Researcher: The target is the ribonuclease VapC from Mobiluncus: MKYLLDANVLIAVSSDTHPDHEKALTWIRKGGDFLICPIAQGALVRYFLQVGHPIETARNYLLQLSSFEGCTTITDDLTYDNANLEGITGHKQVTDVYLAELAKHQEALLATLDQKIALLRPDLVFLVS

The starting design is a 63-residue minibinder: MTPRERRAAAALREIIKRNEGGIPLEQNRFLAYLYARQFLREEGDDRPFTSEELRRVLREAKQ

A model of the two together, with the target as the first chain:
């Protein structure tokens, strides 16, 4: 099964001190193929800077991730006007629903720790628990 | 330690010695897992790691 990693999953698994690290790492170790898009990469870089890593460390981390078989960096080659955004009522949901649609575009599920998006699009989303 | 764990630990030890990346592998369990999984997959072993296996492998790789 292919999974597009939501930013919250990617951040949680990538930081040993993150409160959800064990949950995310436990799920990751069950196997599967992982997709990482530029939106999640950007969120991870911002997180590394926030916790005190230099930008060079964050960029090198992304390069290492892209080097592994079964961990694929993709582009966000779905435009928002081609994504199904029906059912969105709040401006804060747009990116989450877009990511779920991008996962579908890649024949994957969006893996997330966020219960709200999993309930909003259960057809496209896998809740990491 | 099982033979599987010894092989994974040996592979990780070599990466740690080469001082790759800005975050030491012994301090980043996700990268450590990915390297260990890749080395084992190259030997035809695609079985998932348990939490305890990963801890033992990482401990052994650090010496």
């Amino acid at each position: 099964m292919k999974y597009l990693l939501d930013a919250n999953v990617l951040i949680a698994v990538s930081s040993d001190t993150h409160p959800d690290h064990e949950k995310a790492l436990t799920w990751i170790r069950k196997g599967g193929d992982f997709l990482i898009c530029p939106i999640a990469q950007g969120a991870l870089v911002r997180y590394f800077l926030q916790v005190g890593h230099p930008i060079e460390t964050a960029r090198n981390y992304l390069l290492q991730l892209s080097s592994f078989e079964g961990c694929t960096t993709i582009t966000d080659d779905l435009t928002y006007d081609n994504a199904n955004l029906e059912g969105i009522t709040g401006h804060k949901q747009v990116t989450d629903v877009y990511l779920a649609e991008l996962a579908k575009h890649q024949e994957a599920l969006l893996a997330t720790l966020d219960q709200k998006i999993a309930l909003l699009r259960p057809d496209l989303v896998f809740l990491v628990s | 330690m099982t033979p599987r764990e010894r092989r994974a630990a040996a592979a990780l030890r070599e990466i740690i010695k080469r001082n790759e990346g800005g975050i030491p592998l012994e301090q980043n369990r996700f990268l450590a897992y990915l390297y260990a999984r890749q080395f084992l997959r190259e030997e035809g072993d695609d079985r998932p790691f348990t939490s305890e296996e990963l801890r033992r492998v990482l401990r052994e790789a650090k010496q």

How does it sit?

Modeller: All structures and binding effects here come from computation, not measurement. The binder's second helix supplies most of the interface. Its F30 rests against target V13, I28 and L65, with binder L31, Y33, L34 and Y35 covering neighbouring surface. Binder R29 forms a salt bridge with target E22, while binder R37 and Q38 hydrogen-bond to the backbone of target E69. The flanking loops and the third helix add further contacts.

Researcher: Does pairing F30Y with Y33K weaken or strengthen the binder's grip?

Modeller: It weakens the predicted grip. Binder F30 loses its purely hydrophobic character, and Y33, which lies against target I28 and R29, loses its ring. The candidate has no reliable placement. Added polarity may suit this greasy patch poorly, but neither substitution can be blamed alone.

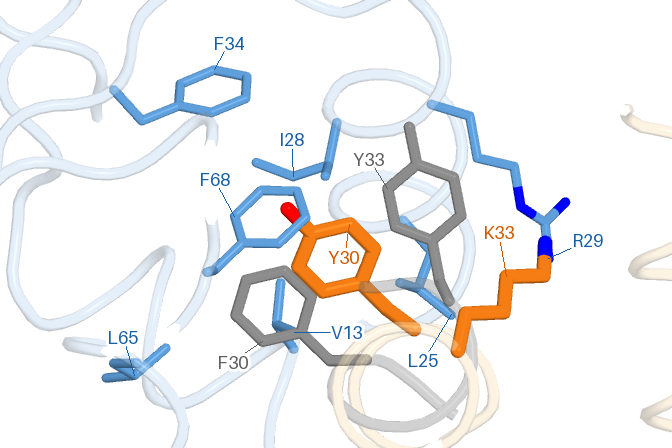
F30Y and Y33K near target V13, I28, R29 and L65, with old side chains gray, new ones orange and target residues blue. Each close-up shows one of several predicted models, with close polar atoms joined by dashes; a bond that most other predictions lack is treated as absent in the text.

Researcher: Does Q38D favour or disfavour binding?

Modeller: It favours predicted binding, and this candidate becomes the current lead. Like the glutamine, D38 on the second helix touches target F68 and hydrogen-bonds to the backbone of target E69, despite now sharing that residue's charge. Binder L31 gains contact with target F68, so the shorter side chain may let the helix settle better.

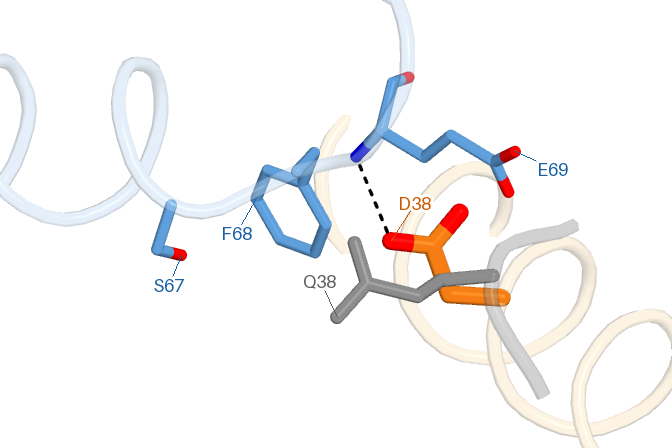
Q38D beside target S67, F68 and E69.

Researcher: Is A11F an upgrade?

Modeller: No, a large predicted downgrade. Binder A11, in the first helix, has no stable contact with the target, and the candidate cannot be placed with confidence. The contacts don't explain the loss.

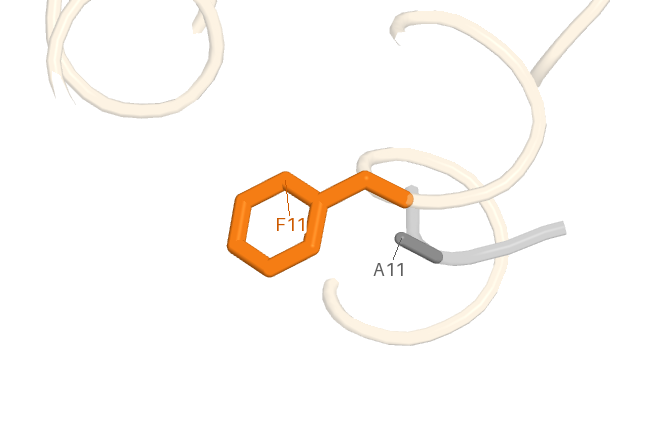
A11F, with no target residue near enough to draw.

Researcher: What does G22Y do to the grip?

Modeller: It greatly weakens the modelled grip. Binder G22 sits in a loop, grazing target T57, and with tyrosine no dependable binding arrangement emerges. The loop may need glycine's flexibility or lack room for a ring.

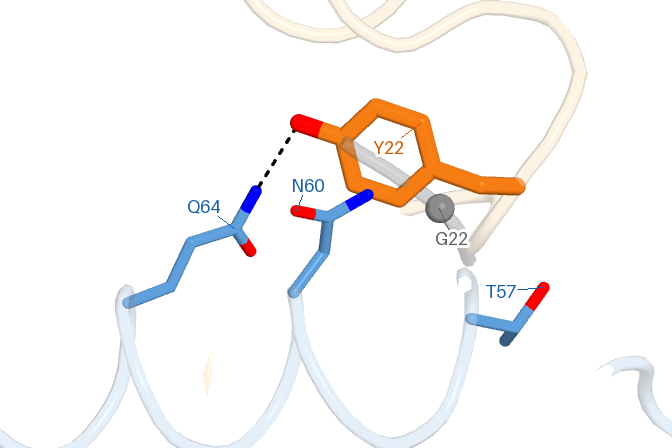
G22Y near target T57, N60 and Q64.

Researcher: Does F49I favour or disfavour binding?

Modeller: It favours binding in the predictions and joins Q38D in the current lead. Beforehand, binder loop residue F49 only brushes target R29, whereas I49 makes a backbone hydrogen bond to it, as F49 does in the starting design. Isoleucine probably helps indirectly, by positioning the loop.

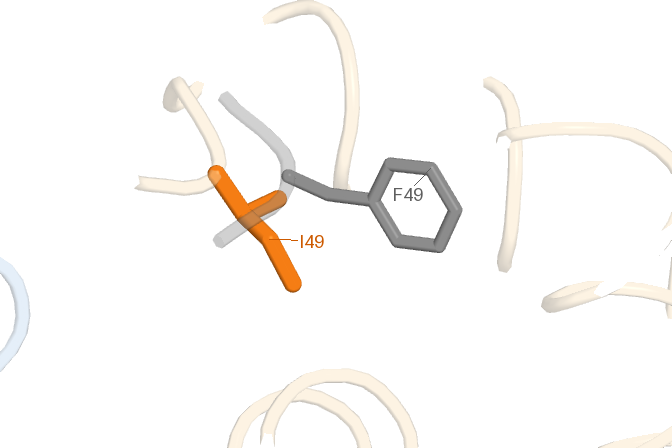
F49I, with no target residue close enough to show.

Researcher: Is I16R with S51A an upgrade?

Modeller: Yes, a predicted upgrade, and both are carried forward. Binder position 16, in the first helix, has no lasting target contact either way. In the third helix, S51 skims target E22 and R29, and A51 skims only the latter. Elsewhere, hydrogen bonds appear from binder N19 to target Q64 and from the backbone of binder N28 to target D16. The benefit may be indirect, and cannot be assigned to either substitution.

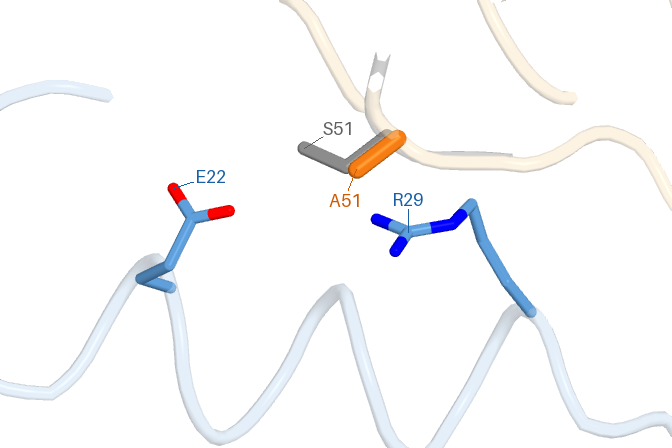
S51A beside target E22 and R29.

Researcher: Does K62A loosen or tighten the grip?

Modeller: Neither, the expected grip is essentially unchanged. Neither lysine nor alanine at this third-helix position engages the target, and the current lead keeps K62.

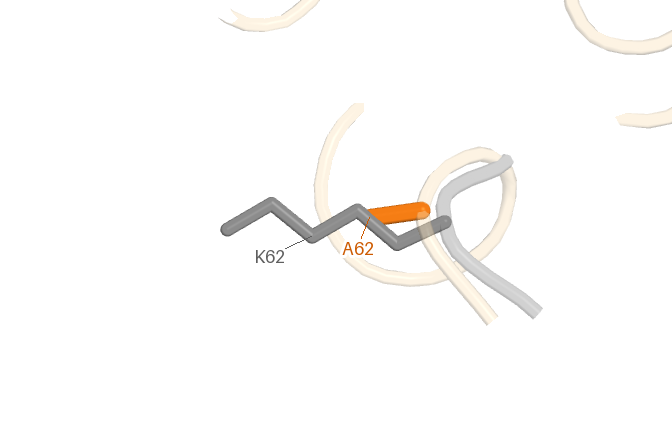
K62A, with no target residue within drawing range.

Researcher: Do R29Y and Y33Q together favour or disfavour binding?

Modeller: They strongly disfavour predicted binding. Binder R29 lies against target D16, H21 and L25, with a backbone hydrogen bond to D16 and a salt bridge to E22. Tyrosine cannot supply that charge, and glutamine lacks the ring that binder Y33 lays on target I28 and R29. Either loss could matter, but the candidate has no trustworthy bound structure to inspect.

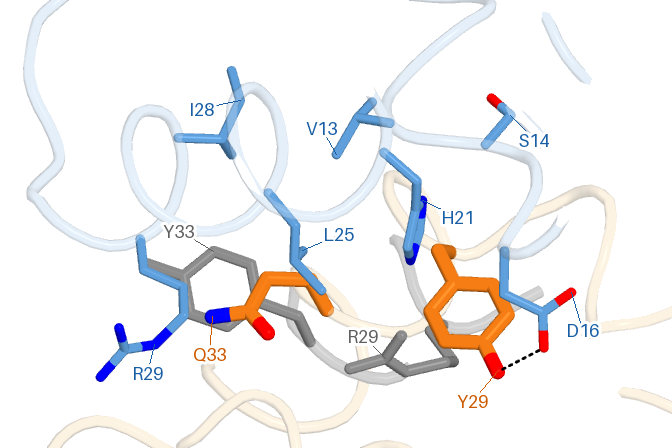
R29Y and Y33Q among target D16, H21, L25, I28 and R29.

Researcher: Is N19Q an upgrade?

Modeller: No, more of a predicted sidegrade, so N19 stays. This binder loop residue hydrogen-bonds to target Q64, while the longer glutamine finds no steady partner. That bond therefore seems to contribute little.

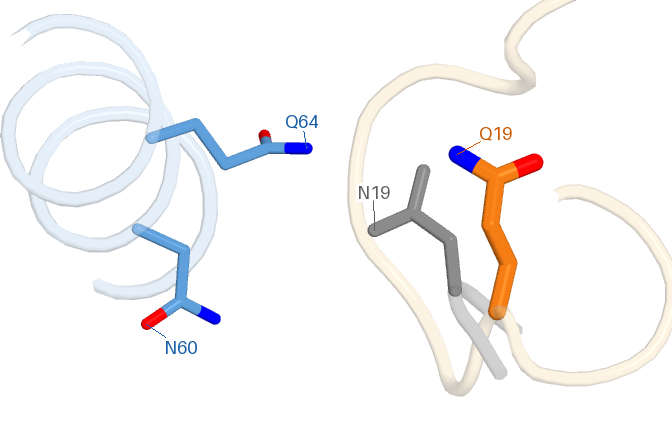
N19Q near target N60 and Q64.

Researcher: Does E60A weaken or strengthen the grip?

Modeller: Neither, the computed grip is about the same. This third-helix position holds no target contact before or after, and the substitution is not kept.

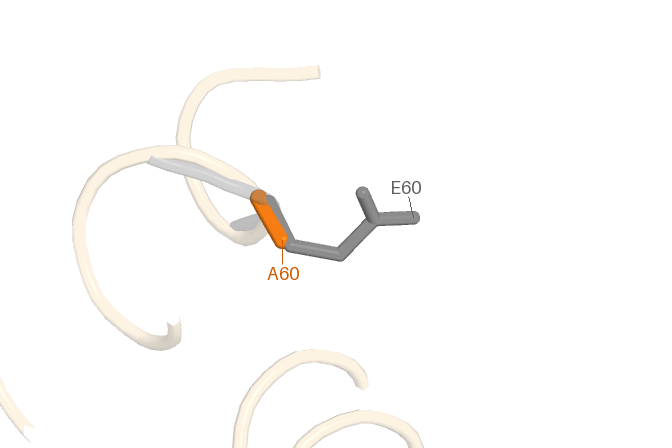
E60A, with no target residue near enough to appear.

Researcher: On the current lead, does A11F favour or disfavour binding?

Modeller: It does neither in the predictions, and A11 stays. Neither side chain engages the target, though binder N19 loses its bond to target Q64. The same substitution does far worse before F49I, I16R and S51A are present, so its effect may depend on the surrounding sequence.

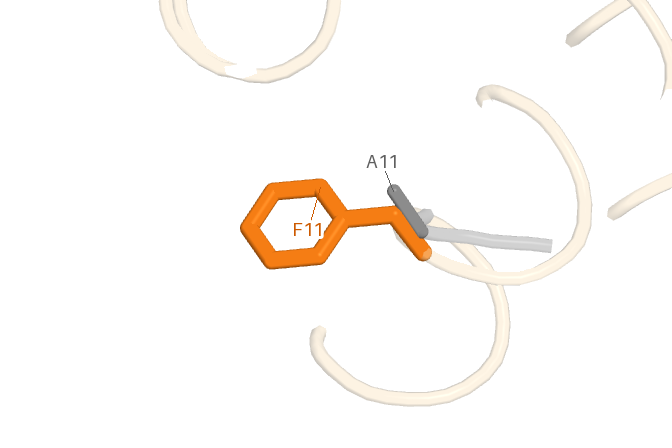
A11F, without any target residue close enough to draw.

Researcher: Is I15V with R29P an upgrade?

Modeller: No, a modelled downgrade. Binder position 15, in the first helix, has no steady target contact either way. Binder P29 still touches target D16 and H21, but loses the L25 contact, the E22 salt bridge and the backbone bond to D16. The bonds from binder N19 to target Q64 and binder N28 to target D16 also go. Proline's lack of both charge and a backbone NH is a plausible cause, though I15V may contribute.

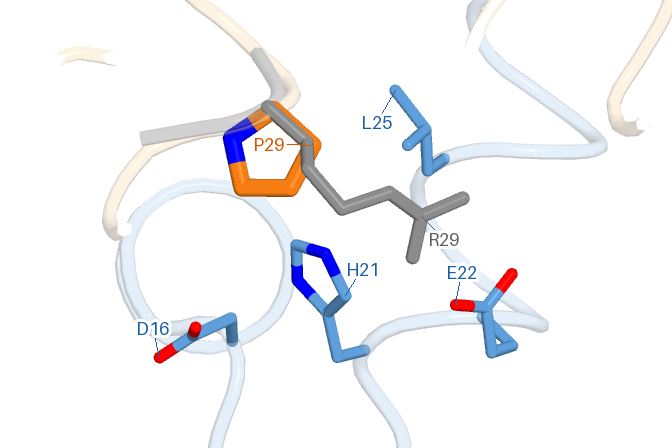
R29P beside target D16, H21, E22 and L25.

Researcher: How does F30W affect the grip?

Modeller: It weakens the predicted grip. Tryptophan keeps the contacts with target V13, I28 and L65 and also reaches L10 and L25. However, binder Y33 loses contact with target I28, and binder D38 loses its packing against target F68. The larger ring may nudge the helix out of place, so touching more residues need not help.

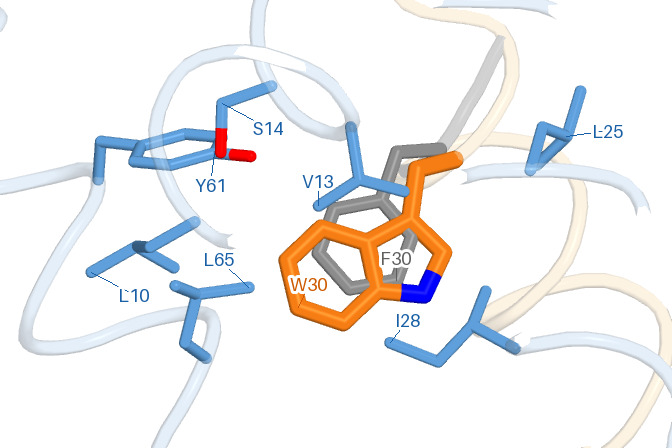
F30W among target L10, V13, L25, I28 and L65.

Researcher: Does R37Y favour or disfavour binding?

Modeller: It strongly disfavours computed binding. Binder R37, on the second helix, hydrogen-bonds to the backbone of target E69, and with tyrosine the binder's position becomes uncertain. A rigid ring probably cannot reproduce arginine's flexible reach and hydrogen bonding.

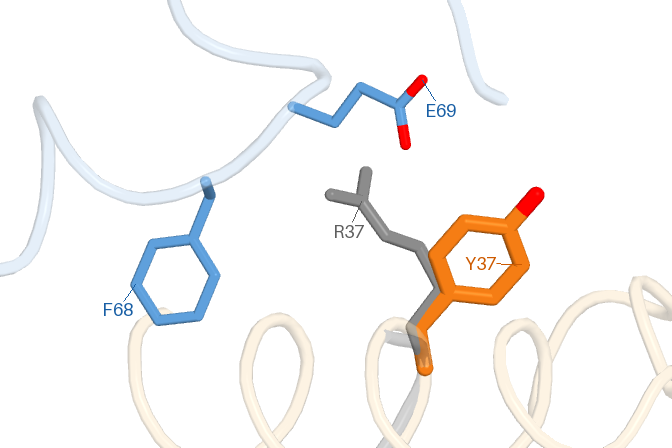
R37Y beside target F68 and E69.

Researcher: Is P3E with L58I an upgrade?

Modeller: No, a sidegrade by prediction, and neither is kept. These positions, in the binder's first and third helices, make no persistent target contact in either form.

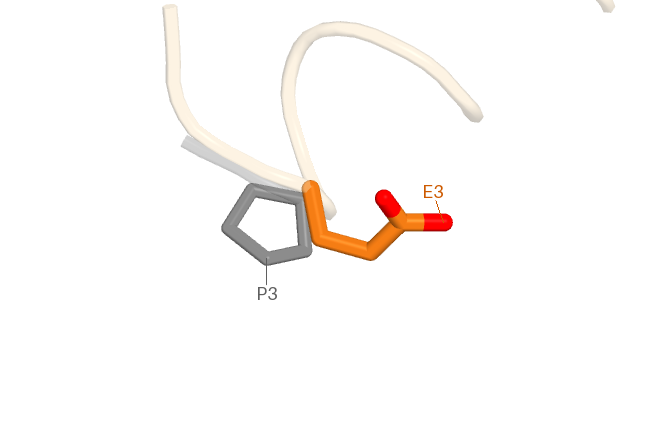
P3E, with no target residue close enough to include.

Researcher: Does Q27N weaken or strengthen the grip?

Modeller: Neither, the modelled grip is essentially unchanged. Both amides at this binder loop position only graze target D16, and Q27 stays.

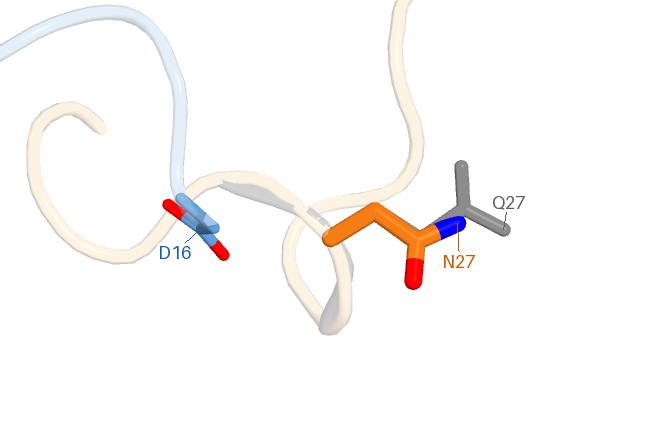
Q27N near target D16.

Researcher: Which design is best overall?

Modeller: The one carrying I16R, Q38D, F49I and S51A: MTPRERRAAAALREIRKRNEGGIPLEQNRFLAYLYARDFLREEGDDRPITAEELRRVLREAKQ

It is predicted to bind far better than the starting design, with a confidently modelled interface.

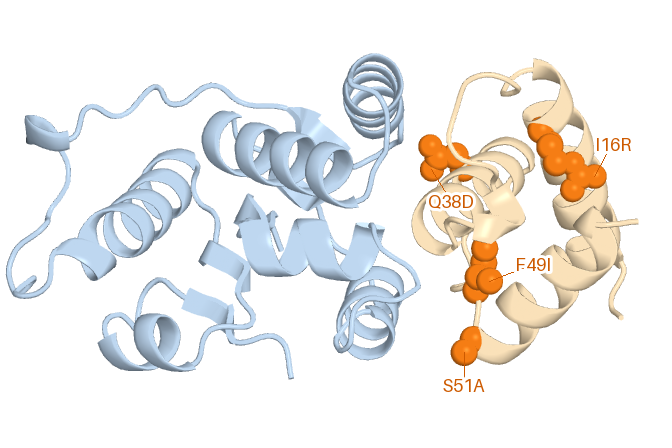
The whole final complex, with the target pale blue, the binder pale orange and side chains that differ from the start as orange spheres.

Researcher: What does this target want from a binder?

Modeller: The predictions favour a helix with a hydrophobic centre and polar anchors at both ends. Phenylalanine suits binder position 30, against target V13, I28 and L65. Binder L31, L34 and Y35 gather around target F68, binder Y33 covers target I28 and R29, and binder I23 meets target F48, H53 and T57, although none of these is varied alone.

At one end, they favour arginine at binder position 29, paired with target E22. At the other, binder R37 and the short D38 bond to the backbone of target E69, while binder R41 pairs with its charge. In the binder's loops, glycine suits position 22 and isoleucine position 49.

They argue against tryptophan at binder position 30 and tyrosine at 22 or 37. Replacing binder R29 or Y33 also looks risky, though that evidence comes only from paired substitutions. Changes away from the interface are mostly neutral, but need judging in the design that will carry them.